Designing an antibody against a viral tail protein

The target is a tail protein from a viral metagenome, possibly a single domain of it. Its binding site spans strands and loops, with an acidic stretch beside a more hydrophobic patch.

Target sequence: MALSETYAGNIVVVASPFEFSAKASGALNEGRVVQLNTAVTNLVEGVPCVQQADANSATPIGYVDSDWEANDMCVVYKGGIARLEDSGTGITISERVMCDSDGKIKTYASGTSGAIVGVALETISASAFGQVFVNISYNTDVA

The starting binder is an antibody Fv: VH: QVQLVESGPGRVKPSQTLSLTCTVSGDSIDNKYLSWNWIRQPAGKELEWIGRILYYGYTAYNPSLKSRVTISVDRSKNEFSLTLNSVTAADTAVYFCGRKRNGRGIDYWGQGTLVTVSS VL: AIQMTQSPSTLSASVGDRVTITCRASQDIEDKLAWYQQKPGKAPKLLIYDASTLQSGVPTRFSGSGSGTEFTLTISSLQPDDFASYYCQQYYSSSTFGRGTKVEIK

A model of the two together, with the target as the first chain:
Amino acid sequence: MALSETYAGNIVVVASPFEFSAKASGALNEGRVVQLNTAVTNLVEGVPCVQQADANSATPIGYVDSDWEANDMCVVYKGGIARLEDSGTGITISERVMCDSDGKIKTYASGTSGAIVGVALETISASAFGQVFVNISYNTDVA
Amino acid sequence: QVQLVESGPGRVKPSQTLSLTCTVSGDSIDNKYLSWNWIRQPAGKELEWIGRILYYGYTAYNPSLKSRVTISVDRSKNEFSLTLNSVTAADTAVYFCGRKRNGRGIDYWGQGTLVTVSS
Amino acid sequence: AIQMTQSPSTLSASVGDRVTITCRASQDIEDKLAWYQQKPGKAPKLLIYDASTLQSGVPTRFSGSGSGTEFTLTISSLQPDDFASYYCQQYYSSSTFGRGTKVEIK
Repeated sequence: MALSETYAGNIVVVASPFEFSAKASGALNEGRVVQLNTAVTNLVEGVPCVQQADANSATPIGYVDSDWEANDMCVVYKGGIARLEDSGTGITISERVMCDSDGKIKTYASGTSGAIVGVALETISASAFGQVFVNISYNTDVA
Repeated sequence: QVQLVESGPGRVKPSQTLSLTCTVSGDSIDNKYLSWNWIRQPAGKELEWIGRILYYGYTAYNPSLKSRVTISVDRSKNEFSLTLNSVTAADTAVYFCGRKRNGRGIDYWGQGTLVTVSS
Repeated sequence: AIQMTQSPSTLSASVGDRVTITCRASQDIEDKLAWYQQKPGKAPKLLIYDASTLQSGVPTRFSGSGSGTEFTLTISSLQPDDFASYYCQQYYSSSTFGRGTKVEIK
């Protein structure tokens, strides 16, 4: 008996230091940061549901390096050097970056509750893709 | 280069199961940036997407067919297959397999194979 | 499911004509739209993806435009090889094809 349906129907959760599987709640575009879709309170098919991160997201969990259709089982990366899309303001080399709308990135604004996604490895022109060292840091409220 | 070839019986009796296989050469079906699709077209009618299989075996199906459709992969043969249960004359069509790269359309298609559902 | 409304269903044209075919999506699909050409007895051929990006090897007389819900395929100067059926496909979610446009010789 072939196991191809079991293999196809049993989701192999890709879990490693750098990546994991998730369910795309809506379409995801290359170079976007993702967060949990909190409207889905349980795992779906053994994995979390994700959406492109909101502006100033406090809880980004990774990024995608490819387009994914809504309801795809996608791969989310949580570290490494990523090619991420600037939201329209541009970013200077070595600046810390955070989420803007639709999972795009912007320069981290001191004094906000949003998470730090990483550090820009080059100056990134407005609305361009650029290299980011991703090391997500979840801010707690400063005392 | 990349080539996809459909194979299977050309005729299936009503209420039986249609099974087709797509053999892929020049590329690996185990690629996270690709999906492997089945599409059909009844004579003189529009294309209908049946479903696809993604790199870890995850499947997505046309909701109108989901209850009858299974798509699977045989990694050792670099093939993927379509099973459609309980067929009727409405399932008579040319069946295509196709490769889709994420973010793009279906760039490689098989030549198509006619499946006729008749007694 | 996302409905794709393609118009016209049939189009008569002469060689040299500018031909325009439209697809309208029932919801915002961003730029997740492809155009295909199909000749009788053959598999479809990808012309354009991401609404406006020309597939390698496709003549430049083909162009695509649009985003969101409304999309257009244009053939700037129709050639004899261009008499075929044309389909749009959304790949935002669960892939849906338009019903097709047959371009016939006038």

HC and LC mark the binder's heavy and light chains, each numbered sequentially, and residues without a prefix belong to the target. All structures and binding effects here are computed, not measured.

1. HC Arg52, in CDR-H2, forms salt bridges with the target's Glu69 and Asp72. Would HC Arg52→Lys hurt the binder's grip? No, it is predicted to improve it, and this candidate becomes the baseline, the design to build on and beat. Lysine keeps the bridges, while LC Tyr92 gains a hydrogen bond to the Ala27 backbone. A compact amine may fit these carboxylates better than arginine's broad guanidinium.

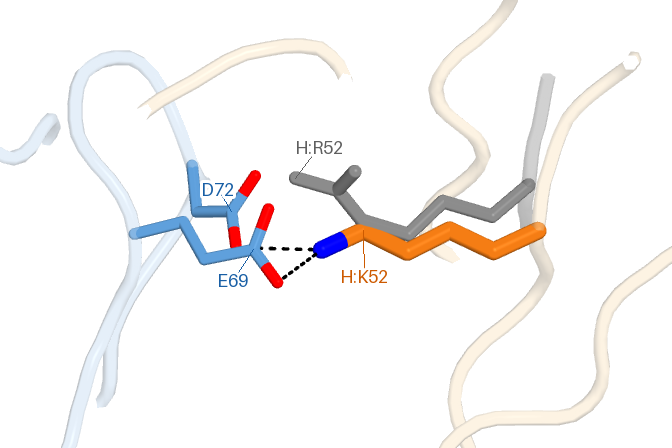
HC Arg52→Lys beside Glu69 and Asp72, with the old side chain gray, the new one orange and target residues blue. Dashes in these pictures mark polar contacts in a single prediction; only those that persist from model to model count as bonds in the text.

2. LC Tyr92, in CDR-L3, rests against Ala27 and Ala70 and hydrogen-bonds to their backbones. Is LC Tyr92→Phe a gain, a loss or neutral for binding? A predicted loss, so the baseline stands. Phenylalanine keeps the packing and the backbone bond to Ala70, but the Ala27 bond goes, as does the bond from LC Ser93 to Ala70. The hydroxyl may help seat this loop.

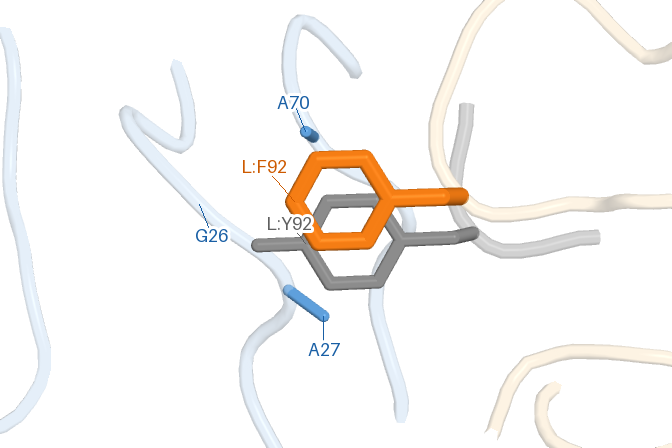
LC Tyr92→Phe with Gly26, Ala27 and Ala70.

3. HC Asn31, in CDR-H1, has no lasting contact with the target. Which way does affinity move with HC Asn31→Asp? Upward, by prediction, and the substitution is kept. Aspartate makes no lasting contact either, and LC Tyr92 loses its bond to Ala27, so the contacts do not explain the gain.

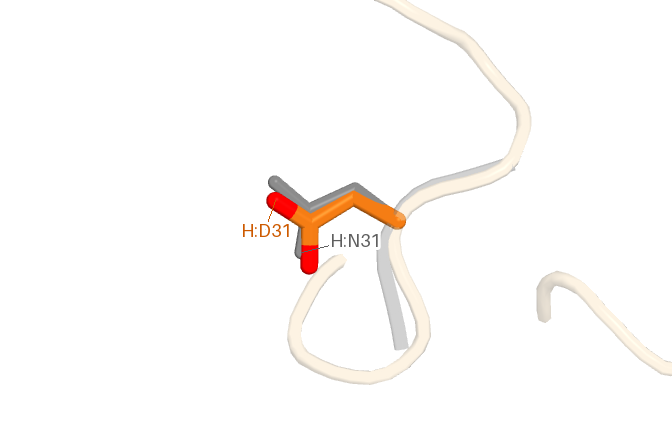
HC Asn31→Asp, with the old binder laid onto the new pose and no target residue near enough to draw.

4. HC Tyr56, in CDR-H2, lies against Met73 and Val75 and hydrogen-bonds to the Met73 backbone. Would HC Tyr56→Leu weaken the hold? No, modelled binding improves, giving a new baseline. Leucine only grazes Ser21, but the pose shifts. HC Tyr55 now bonds to Ser21 and meets Trp68, and HC Lys32 reaches Val75, while HC Tyr58 leaves Asn71 and Asp72. The smaller side chain probably lets its neighbours settle more favorably.

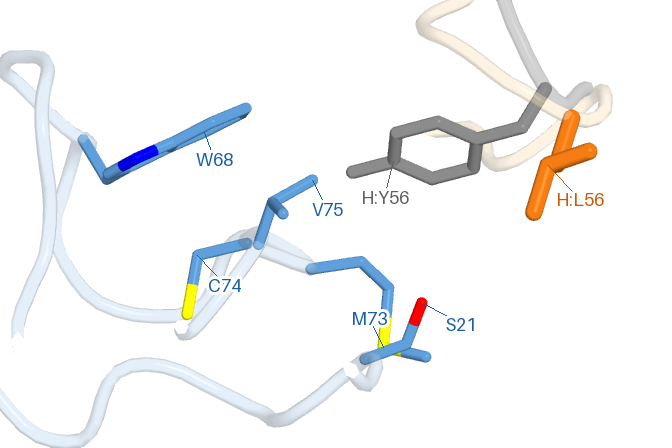
HC Tyr56→Leu with Ser21, Trp68, Met73, Cys74 and Val75.

5. LC Asp50, in CDR-L2, sits near Asp67, another negative charge. Does LC Asp50→Asn count as a gain, a loss or neutral? About neutral in the prediction, so aspartate stays. Asparagine removes the like-charge pairing but forms no stable contact. Perhaps the repulsion costs little because LC Lys32 already pairs with Asp67.

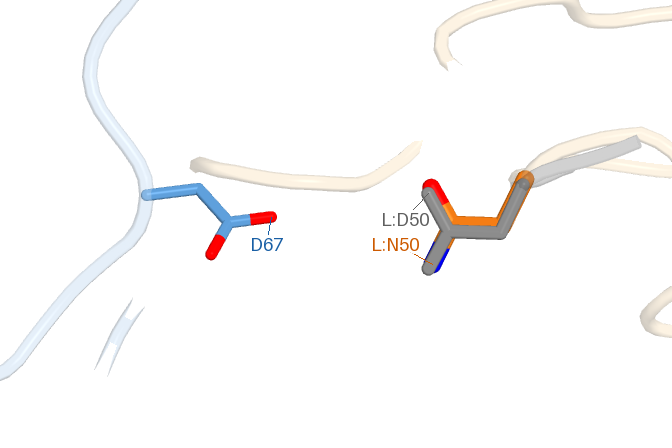
LC Asp50→Asn with Asp67.

6. HC Tyr33, in CDR-H1, hydrogen-bonds to Asp65 and Tyr77 and leans on Asp65 and Ser66. Where does affinity go with HC Tyr33→Trp? Computed affinity falls, and the candidate is dropped. Tryptophan extends the packing to Trp68 and Tyr77 but loses the hydrogen bonds, suggesting that a well-placed hydroxyl matters more here than extra ring surface.

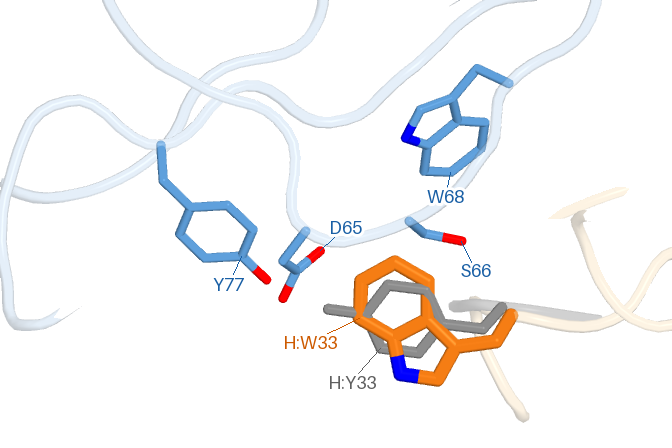
HC Tyr33→Trp with Asp65, Ser66, Trp68 and Tyr77.

7. HC Lys100, in CDR-H3, forms a salt bridge with Glu69. Would HC Lys100→Tyr hurt the grip? Yes, it is expected to weaken binding greatly, so lysine remains. Tyrosine still hydrogen-bonds to Glu69, but a neutral hydroxyl seems a poor replacement for a positive charge against so acidic a surface.

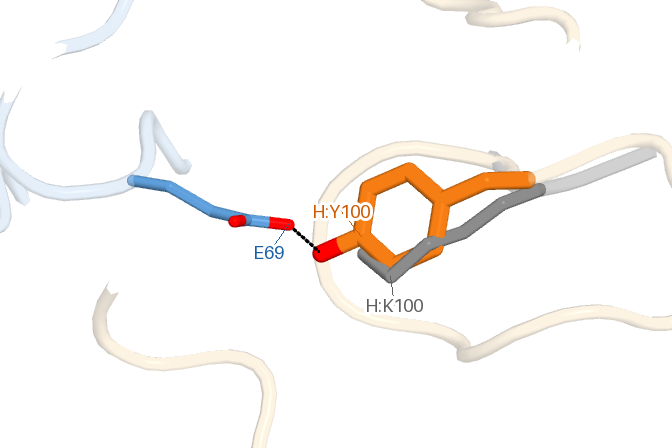
HC Lys100→Tyr with Glu69.

8. LC Tyr91, in CDR-L3, only brushes Glu69. Is LC Tyr91→Arg a gain, a loss or neutral? A loss of predicted binding, leaving the baseline unchanged. Arginine forms a salt bridge with Asp67, LC Ser95 bonds to Glu69 and LC Lys32 meets Ala27, yet LC Ser93 loses its packing against Ala70 and its bond to Asn71. Disturbing the loop may cost more than the new charge pair returns.

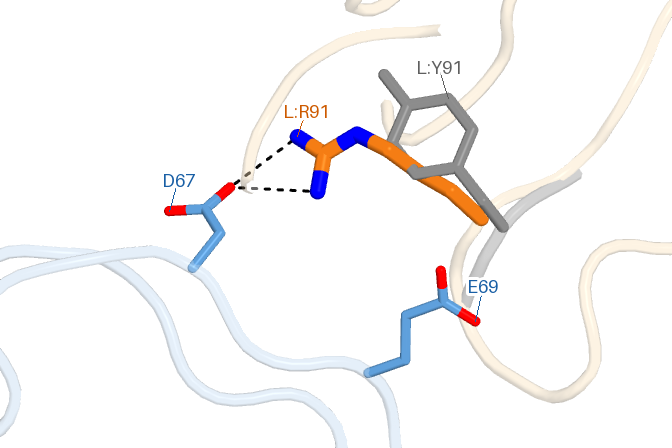
LC Tyr91→Arg with Asp67 and Glu69.

9. LC Tyr92 still covers Ala27 and Ala70, its backbone bonded to that of Ala70. Which direction does affinity take with LC Tyr92→Gly? Downward, in the model, so tyrosine is retained. The backbone bond survives, but the ring's packing vanishes and LC Ser93 lets go of Ala70. New CDR-H2 contacts with Trp68 and Met73 apparently cannot offset the missing ring and a likely more flexible loop.

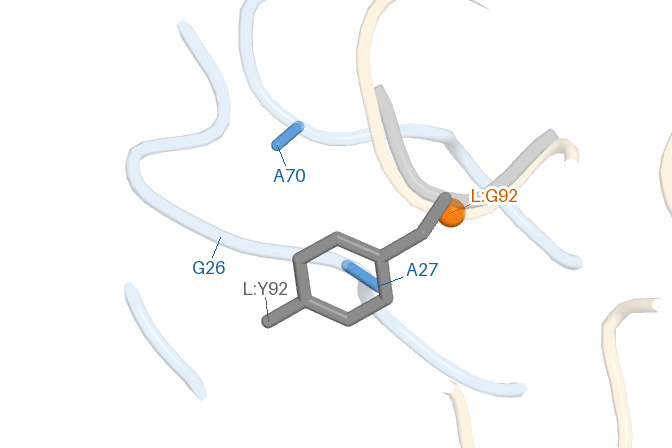
LC Tyr92→Gly with Gly26, Ala27 and Ala70.

10. HC Lys32, in CDR-H1, pairs with Glu19, lies against Val75 and hydrogen-bonds to Tyr77. Would HC Lys32→Arg loosen the hold? No, predicted binding stays about level, and the baseline keeps lysine. Arginine reproduces the same contacts, so either long, positive side chain appears to serve.

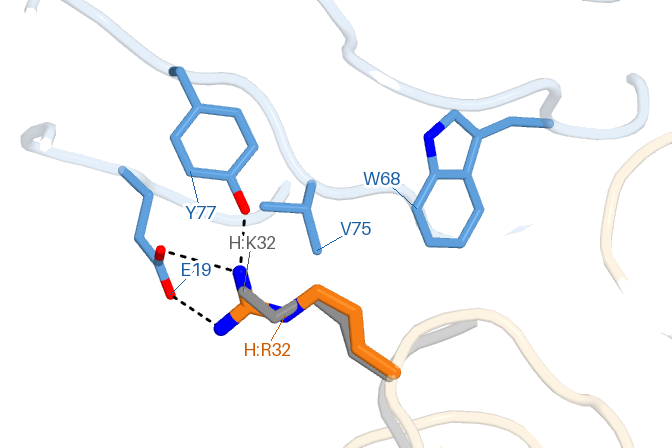
HC Lys32→Arg with Glu19, Trp68, Val75 and Tyr77.

11. HC Tyr55, in CDR-H2, nestles among Trp68, Met73, Cys74 and Val75, hydrogen-bonding to Ser21 and the Cys74 backbone. Is HC Tyr55→Lys a gain, a loss or neutral? A large predicted loss, and the candidate is set aside. Lysine finds no stable contact, and the pose shifts. This largely hydrophobic patch probably suits a flat ring with a polar tip much better than a flexible, charged chain.

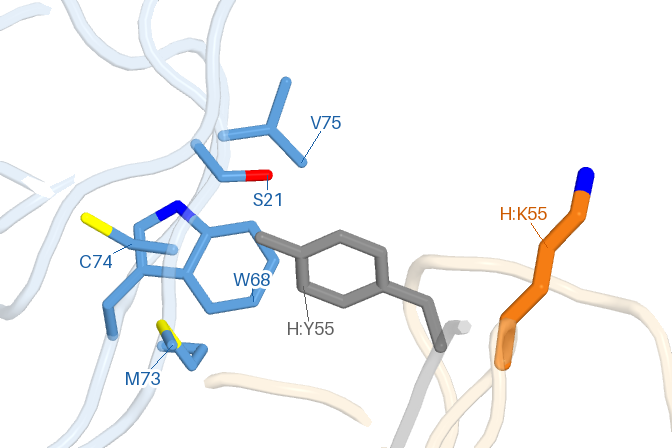
HC Tyr55→Lys with Ser21, Trp68, Met73, Cys74 and Val75.

12. HC Lys52 bridges to Glu69 and Asp72. Which way does affinity move with HC Lys52→Arg, which restores the starting residue? Sharply downward, by computation, so lysine stays. Arginine makes the same salt bridges, while packing is lost between HC Lys32 and Val75 and between LC Ser93 and Ala70. The result echoes the first candidate and suggests that shape matters alongside charge, though the contacts hardly explain its size.

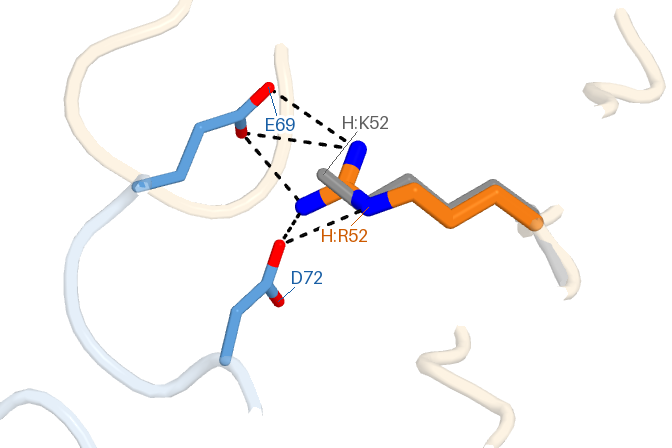
HC Lys52→Arg with Glu69 and Asp72.

13. HC Leu54, in CDR-H2, rests against Asp72. Would HC Leu54→Gly hurt the grip? Yes, binding is predicted to weaken, and leucine is kept. Glycine makes no lasting contact, and neighbouring HC Tyr55 loses its hydrogen bonds and its contact with Trp68, although HC Tyr58 regains Asn71 and Asp72. Leucine may help hold the adjacent ring in place.

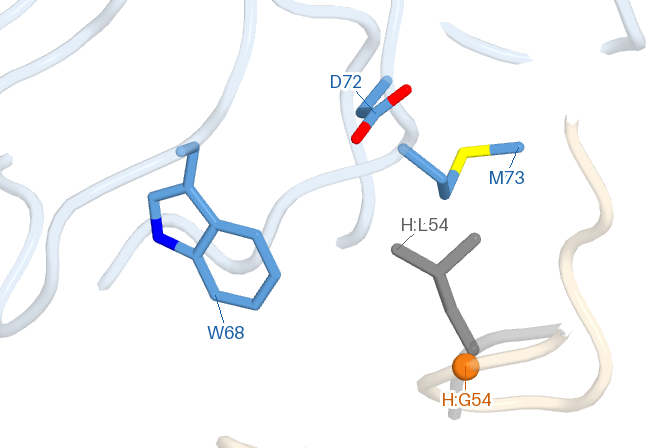
HC Leu54→Gly with Trp68, Asp72 and Met73.

14. LC Lys32, in CDR-L1, hydrogen-bonds to Asn29 and forms a salt bridge with Asp67. Is LC Lys32→Gln a gain, a loss or neutral? A large loss in modelled binding, so the baseline holds. Glutamine merely skims those residues, and LC Ser93 slips from Ala70. The positive charge probably anchors this edge of the interface.

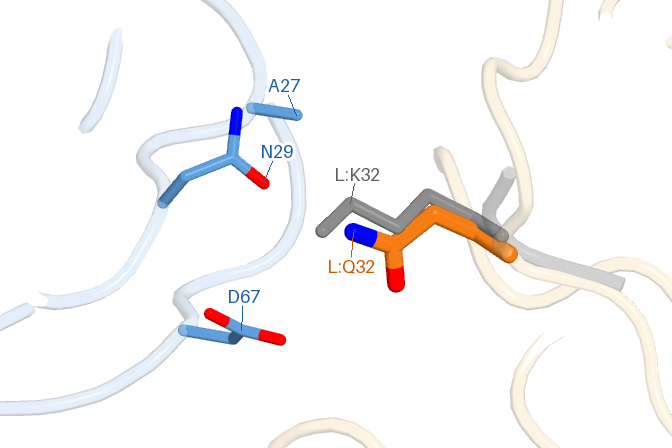
LC Lys32→Gln with Ala27, Asn29 and Asp67.

The best design overall carries HC Asn31→Asp, HC Arg52→Lys and HC Tyr56→Leu. It is predicted to bind far better than the start, and its interface is modelled with confidence.

Final sequence: VH: QVQLVESGPGRVKPSQTLSLTCTVSGDSIDDKYLSWNWIRQPAGKELEWIGKILYLGYTAYNPSLKSRVTISVDRSKNEFSLTLNSVTAADTAVYFCGRKRNGRGIDYWGQGTLVTVSS VL: AIQMTQSPSTLSASVGDRVTITCRASQDIEDKLAWYQQKPGKAPKLLIYDASTLQSGVPTRFSGSGSGTEFTLTISSLQPDDFASYYCQQYYSSSTFGRGTKVEIK

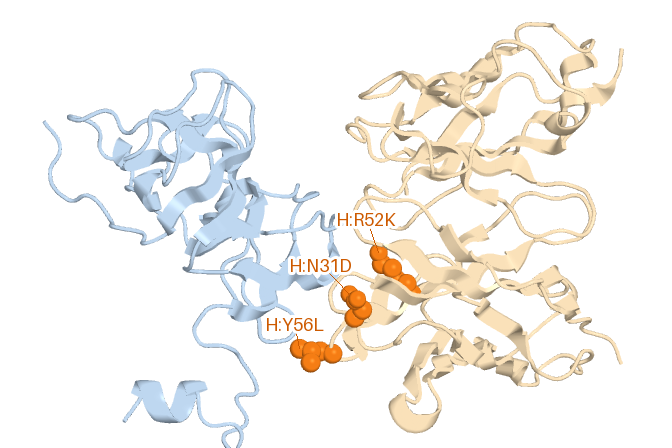
The final complex, with the target pale blue, the binder pale orange and side chains that differ from the start as orange spheres.

What does this target want from a binder? The predictions favor lysines facing its acidic stretch: HC Lys52 at Glu69 and Asp72, HC Lys100 at Glu69, and LC Lys32 at Asp67. HC position 32, facing Glu19, accepts lysine or arginine. They also favor tyrosines that combine packing with hydrogen bonding: HC Tyr55 in the patch around Trp68 and Val75, HC Tyr33 at Asp65 and Tyr77, and LC Tyr92 over Ala27 and Ala70. Leucines suit HC positions 54 and 56, and aspartate is preferred at HC position 31 for reasons that remain unclear.

The same predictions argue against neutralizing HC Lys100 or LC Lys32, placing arginine at HC position 52 or a lysine in the hydrophobic patch, and trimming packing residues to glycine. A bigger ring at HC position 33 or an added salt bridge from LC position 91 also fares worse, so any new contact should be weighed against those it displaces.